# Mutational analysis of a minibinder against a CheW-like domain

The binder covers a largely hydrophobic stretch of β-strands on a CheW-like domain-containing protein from Eubacteriales, together with neighbouring loops and a rim of charged and polar residues. The 82-residue starting design lays its second helix along this surface, flanked by its first and third helices.

Target: MKEIIVFFLSDKEYGIEISGMQSLENYREIQHASDLPDGMNGLVQIRDDIYPVYDMKQKFCLPAKEVTEDTKILLLRTHAGKVAIVVDRVGKVFRAEDKDIQEFPRVARTRDTDYINFIAKRGNDLIVVVNPDTLLTDEQYAAVEEKESHAEETSDDSNTNNGGKL

Starting design: GISPSLLAKWIKGFPLAEAAAILIILLYWEFPGMTDEEVRRFKRDLEEVIKMPLSDEEKFRRMIEVYQRHYREVKKAEEARQ

Computed backbone of the complex, before any changes:
Amino acid sequence: MKEIIVFFLSDKEYGIEISGMQSLENYREIQHASDLPDGMNGLVQIRDDIYPVYDMKQKFCLPAKEVTEDTKILLLRTHAGKVAIVVDRVGKVFRAEDKDIQEFPRVARTRDTDYINFIAKRGNDLIVVVNPDTLLTDEQYAAVEEKESHAEETSDDSNTNNGGKL
Amino acid sequence: GISPSLLAKWIKGFPLAEAAAILIILLYWEFPGMTDEEVRRFKRDLEEVIKMPLSDEEKFRRMIEVYQRHYREVKKAEEARQ
Repeated sequence: MKEIIVFFLSDKEYGIEISGMQSLENYREIQHASDLPDGMNGLVQIRDDIYPVYDMKQKFCLPAKEVTEDTKILLLRTHAGKVAIVVDRVGKVFRAEDKDIQEFPRVARTRDTDYINFIAKRGNDLIVVVNPDTLLTDEQYAAVEEKESHAEETSDDSNTNNGGKL
Repeated sequence: GISPSLLAKWIKGFPLAEAAAILIILLYWEFPGMTDEEVRRFKRDLEEVIKMPLSDEEKFRRMIEVYQRHYREVKKAEEARQ
């Protein structure tokens, strides 16, 4: 059994396994950043931390859409750090049994489709479940890793309020 | 077999490469004993449709026809292997 959070881009259902998701957030303004590779929209602040934003609609050649009250941000876990995506809306968690899941056969995988982990059937609906660890390009993951390392170094510098000075 | 109308419902609106991946997964789901060559041939035929100078709507329709042809061929080949 797999637990899948379902989200929508232009009326198509995508999913990510819950284990690959850090949090679900309401939309908030994305701040420009000049040091991010193509395909990354900017930075978003979630509580006390700042995360790069990946443009899934650019990847899928979909038009931009105006933000609505349904617009959400998913904060994803990847091997390189955490990255945010903006989605048109979020559906319910789907608990998919093994019989409702089929992985992409290895012999047919290409770089263009490597982000497809498996598909899941829910009645007559089909959900494309993406892999956060292969969704981005190497350059984009490098940018995520650099931001994660910078945030970690900032935390180490602030350790002085735990016991350094006073 | 999956009906042509349900296949169309599932793949329309995805980018063509993703639609091809979906069809490959669906055929393999039905016939997990497919050989590597059977999978590669199906993939190649789908890629040939994607290259055609056709509208996306016509490409989806032809990709569904390719799926149905390969479904019949793989089913027959699987029966012959028993």

All structures and binding outcomes here come from prediction, not measurement. Each mutant is made from the best design so far, the incumbent, and compared with it. Residues belong to the binder unless marked as the target's.

## 1. K9R and I25M

In helix 1, K9 forms a backbone hydrogen bond to target K12 and a salt bridge with target D125. In helix 2, I25 contacts target Q102, F104 and I119. Together, the mutations improve predicted binding, and this mutant becomes the incumbent.

R9 keeps both interactions and also packs against target N124, hydrogen-bonding to its backbone. M25 adds target E103 and F118. Longer reach may help at either site, but the two contributions cannot be separated.

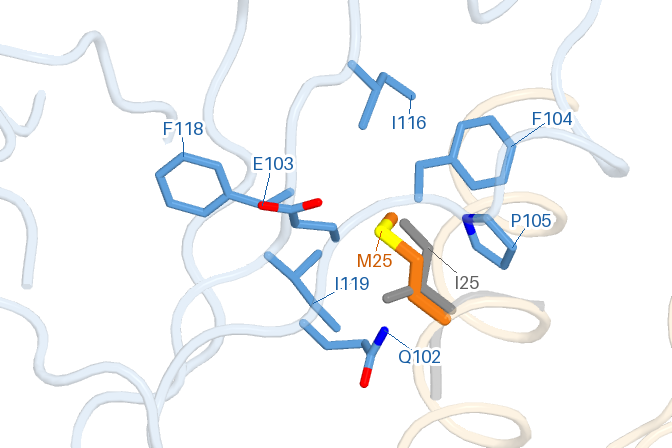
I25M, with the old side chain gray, the new one orange, and target residues, including Q102, F104, F118 and I119, blue. Each close-up shows one of several predicted models, with close polar atoms joined by dashes; the text follows the consensus of the predictions, so the two can differ.

## 2. L26I

L26, in helix 2, rests against target I119 and L126. The prediction for L26I is a probable loss in affinity, so leucine stays. I26 retains only target L126, suggesting that branching nearer the backbone costs useful packing against target I119.

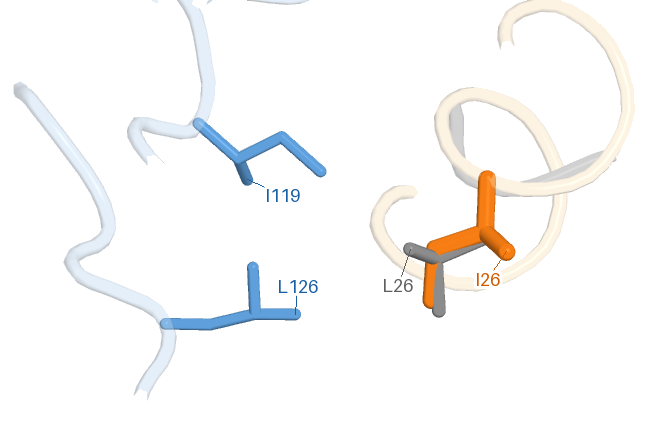
L26I beside target I119 and L126.

## 3. A8S

A8, in helix 1, has no persistent contact with the target. Predicted affinity for A8S stays about the same, and the incumbent stands. Serine likewise finds no partner, which probably explains the tolerance.

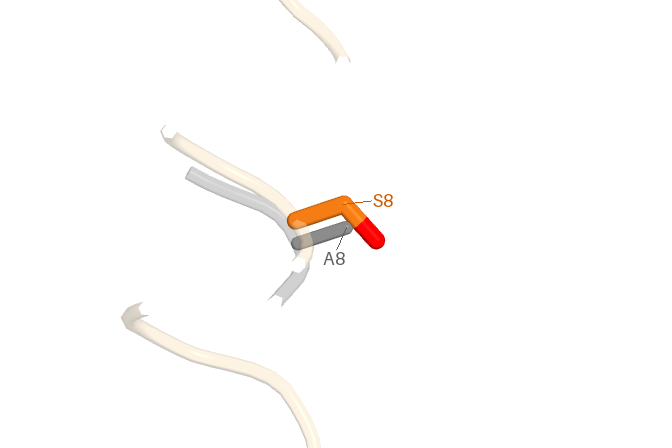
A8S, with no target residue near enough to draw.

## 4. A21Y

A21, in helix 2, sits against target F104. The mutant's modelled grip is far looser, and it is discarded. Y21 adds target T113, I116 and I119, but E18 loses its hydrogen bond and packing with target Y14, and R9 stops packing against target N124. The bulky ring may shift the helix, disturbing contacts elsewhere.

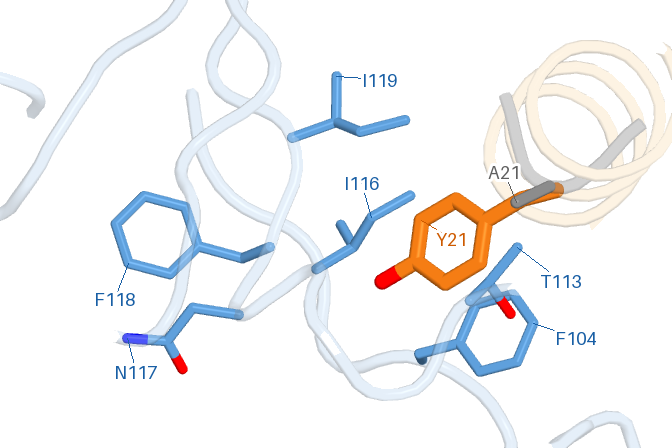
A21Y among target F104, T113, I116 and I119.

## 5. A17F and A21I

In helix 2, A17 grazes target T113 and A21 meets target F104. The pair is predicted to be detrimental to binding and is dropped. F17 makes no lasting contact, while I21 adds target T113 and I116. Losses include R9's salt bridge and E18's packing against target Y14. Crowding at position 21 would fit both this mutant and A21Y, although F17 may contribute.

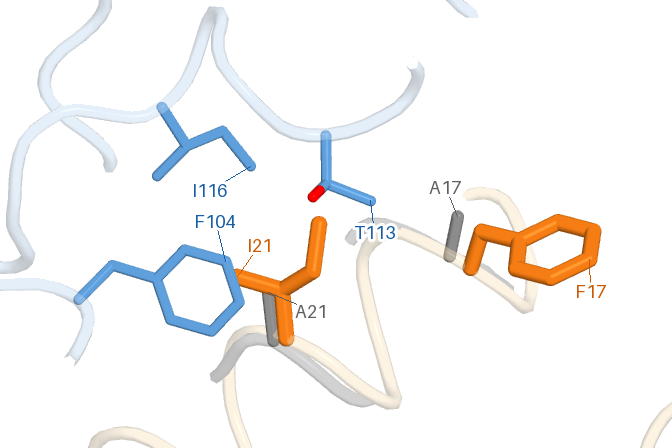
A21I and A17F with target F104, T113 and I116.

## 6. F14L and Y28I

F14, in the loop before helix 2, contacts target K12, Y14 and V128. Y28, in helix 2, lies against target P105. The mutations hardly move computed binding, and neither is kept. L14 touches only target K12, while I28 preserves the proline contact. Neither aromatic ring appears essential.

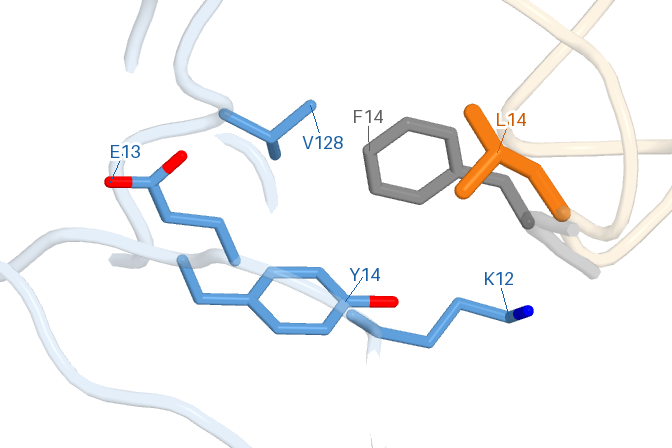
F14L near target K12, Y14 and V128.

## 7. F14R

Arginine replaces the same F14 ring that contacts target K12, Y14 and V128. This mutant is predicted to bind better and becomes the incumbent.

R14 hydrogen-bonds to target Y14 and packs against target K12, despite their like charges. Nearby packing shifts: W10 gains target K121, and I22 takes over target L126 from L26. The new hydrogen bond plausibly suits this polar rim better than hydrophobic contact alone.

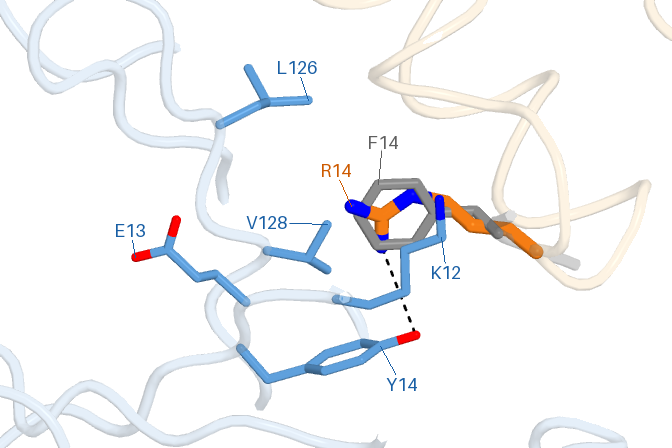
F14R near target K12, Y14, L126 and V128.

## 8. W29L

W29, in helix 2, spans target D100, I101, Q102, I119 and K121. The model points to a probable loss in affinity, so tryptophan stays. L29 reaches only target Q102, apparently giving up the indole's broad coverage without adequate compensation.

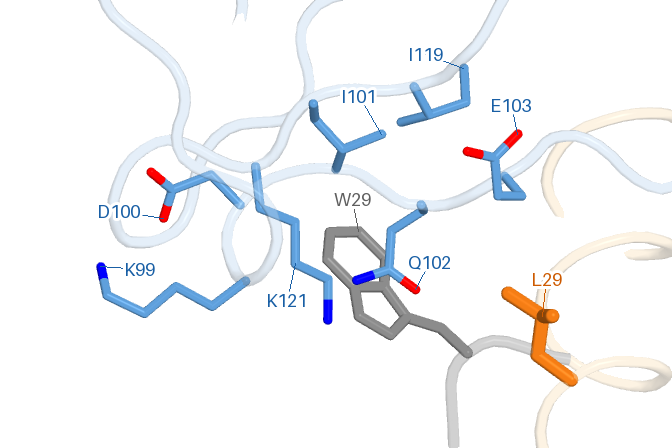
W29L with target D100, I101, Q102, I119 and K121.

## 9. Y28F

Y28 packs against target P105. With phenylalanine, predicted affinity is essentially unchanged, and the incumbent remains. F28 keeps the contact, suggesting that the hydroxyl contributes little.

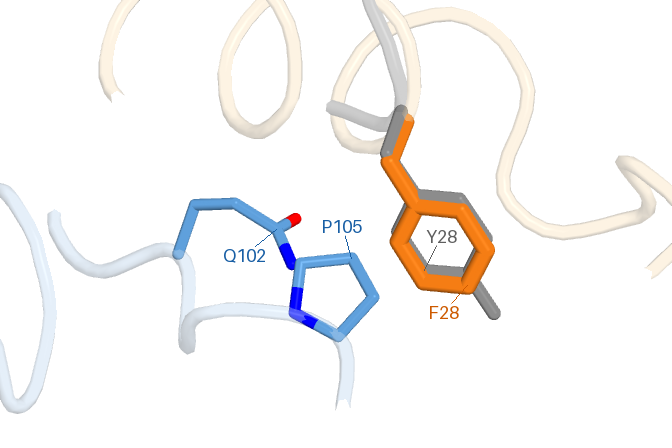
Y28F beside target Q102 and P105.

## 10. A17K and K43L

A17 now brushes target D112 and T113, while K43, in helix 3, contacts target A108. The modelled grip is neither appreciably tighter nor looser, and the pair is not retained. K17 forms a salt bridge with target D112, and L43 still meets target A108. The contacts do not explain why the added bridge brings no gain.

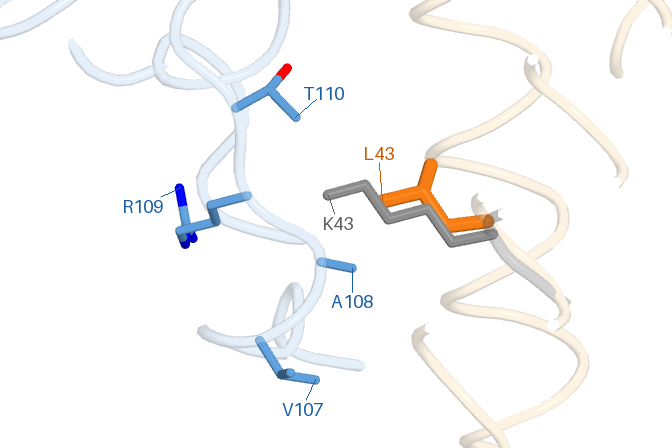
K43L near target V107, A108, R109 and T110.

## 11. Y28K and E47L

Y28 contacts target P105, and E47, in helix 3, only skims target T110. The pair is predicted to be neutral for binding and is not carried forward. K28 packs against target P105 and Q102, while L47 has no stable partner. Lysine's aliphatic stem may stand in for the ring.

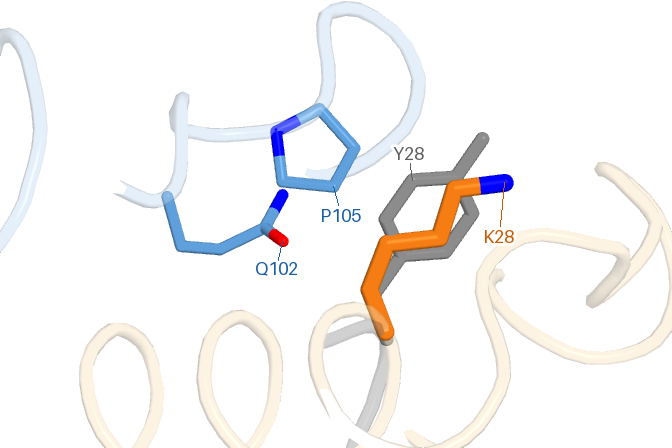
Y28K beside target Q102 and P105.

## 12. R40Y

R40, in helix 3, leans on target V107. The mutation leaves computed binding about level, and the incumbent stands. Y40 loses the contact, which may be dispensable because D36 and V39 also cover that valine.

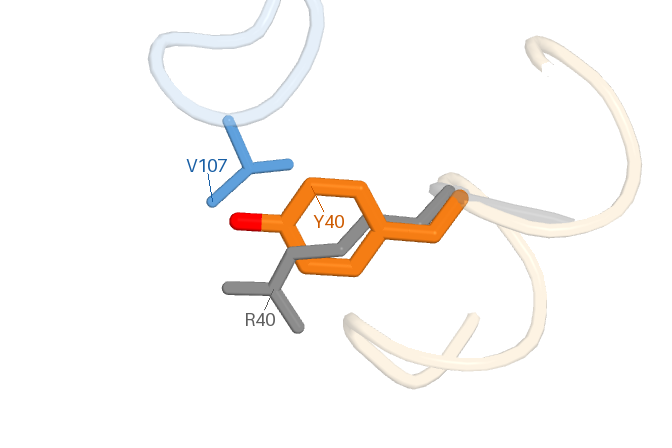
R40Y near target V107.

## 13. K12H and R14W

The binder's loop residue K12 forms a backbone hydrogen bond to target K12. R14 contacts that same lysine and hydrogen-bonds to target Y14. The double mutant is predicted to bind worse and is discarded.

H12 keeps the backbone bond, and W14 packs against target K12, Y14, F60 and V128. However, positions 14 and 18 both lose their hydrogen bonds to target Y14. Extra packing seemingly fails to replace them, although an effect of H12 is not excluded.

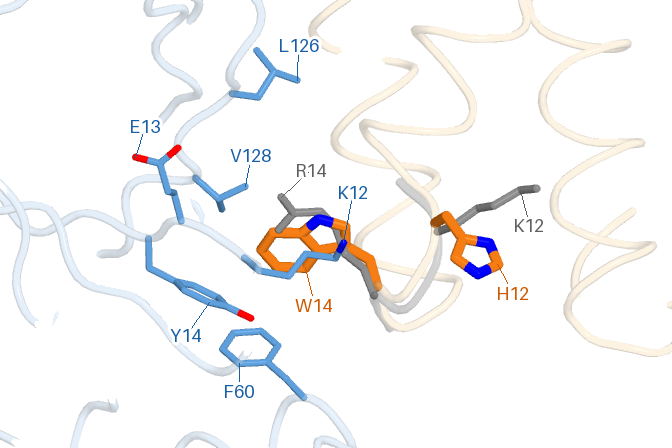
R14W and K12H with target K12, Y14, F60 and V128.

## 14. W10E and W29N

W10, in helix 1, contacts target K121, N124 and L126 and hydrogen-bonds to the asparagine's backbone. W29 covers target D100 to Q102, I119 and K121. The prediction suggests no real difference in affinity, and both tryptophans stay.

E10 gains a backbone hydrogen bond to target K12 and packs against target L126 and the like-charged target D125. N29 contacts target Q102 and hydrogen-bonds to the backbone of target E103. These bonds may offset lost packing, a possible reason for the contrast with W29L.

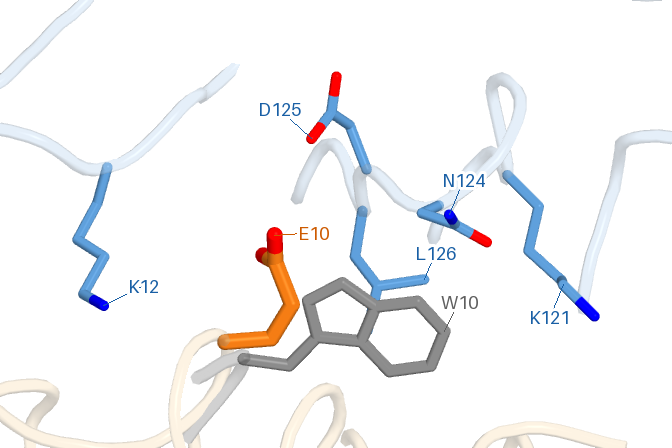
W10E among target K12, K121, N124, D125 and L126.

## 15. L26I

In the incumbent, which now carries R14, L26 touches only target I119. Predicted affinity for L26I stays about the same, and leucine is retained. I26 keeps the contact with target I119 that it loses in mutant 2, which may explain why the same mutation fares differently in the two backgrounds.

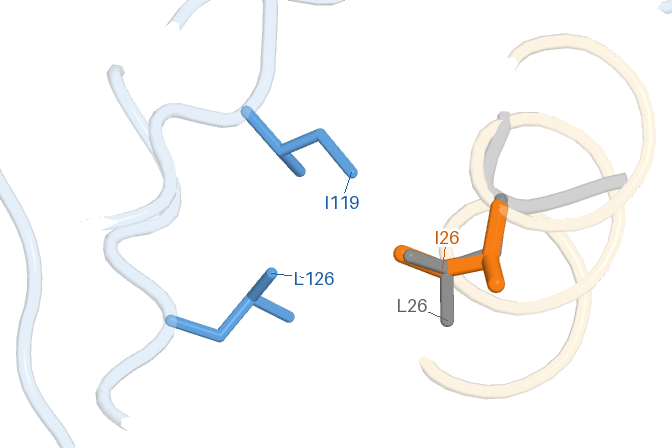
L26I with target I119 and L126.

## 16. E18K and W29E

E18, in helix 2, hydrogen-bonds to target Y14 and Y115 and packs against target Y14 and I116. W29 covers the patch that includes target D100 and I119. The modelled grip is far looser, and the mutant is rejected.

The binder cannot be placed reliably, so its new contacts are unknown. Lysine cannot accept glutamate's hydrogen bonds, and E29 might repel target D100, but neither effect is isolated.

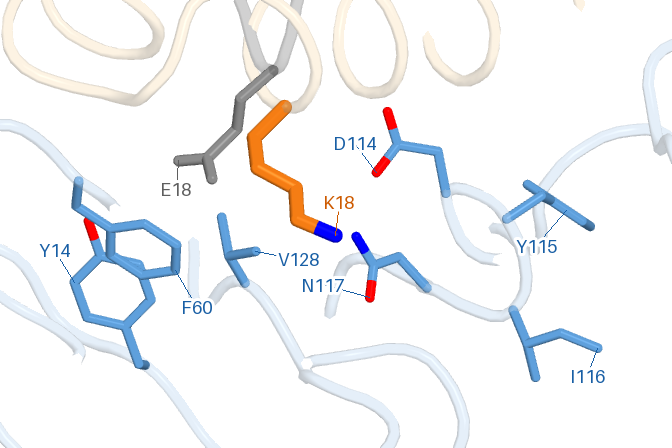
E18K with target Y14, F60, Y115 and I116.

## What the predictions favor

The best design is mutant 7, which carries K9R, F14R and I25M. It is predicted to bind far better than the starting design, with a confidently modelled interface.

Final design: GISPSLLARWIKGRPLAEAAAILIMLLYWEFPGMTDEEVRRFKRDLEEVIKMPLSDEEKFRRMIEVYQRHYREVKKAEEARQ

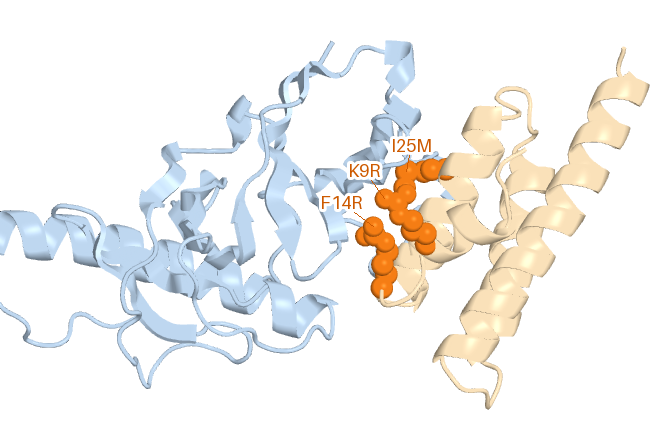
The final complex, with the target pale blue, the binder pale orange, and side chains that differ from the start as orange spheres.

The predictions favor a closely fitting hydrophobic face on helix 2: a small A21 against target F104, I22 against target L126 and V128, a flexible M25 across target F104, F118 and I119, and an aliphatic residue at 26 that reaches target I119. Tryptophan is preferred to leucine at 29, although asparagine is tolerated alongside W10E.

At the rim, they favor hydrogen-bonding side chains: R14 and E18 at target Y14, and R9 at target N124 and D125. The evidence for R9 and M25 applies only to the pair. Positions 8, 28, 40, 43 and 47 tolerate the substitutions tried, some only in pairs, without predicted gain.

The changes to avoid are bulk at 21, K12H with R14W, and E18K with W29E. Added contacts bring no predicted benefit in the mutants that disturb the interactions around target Y14.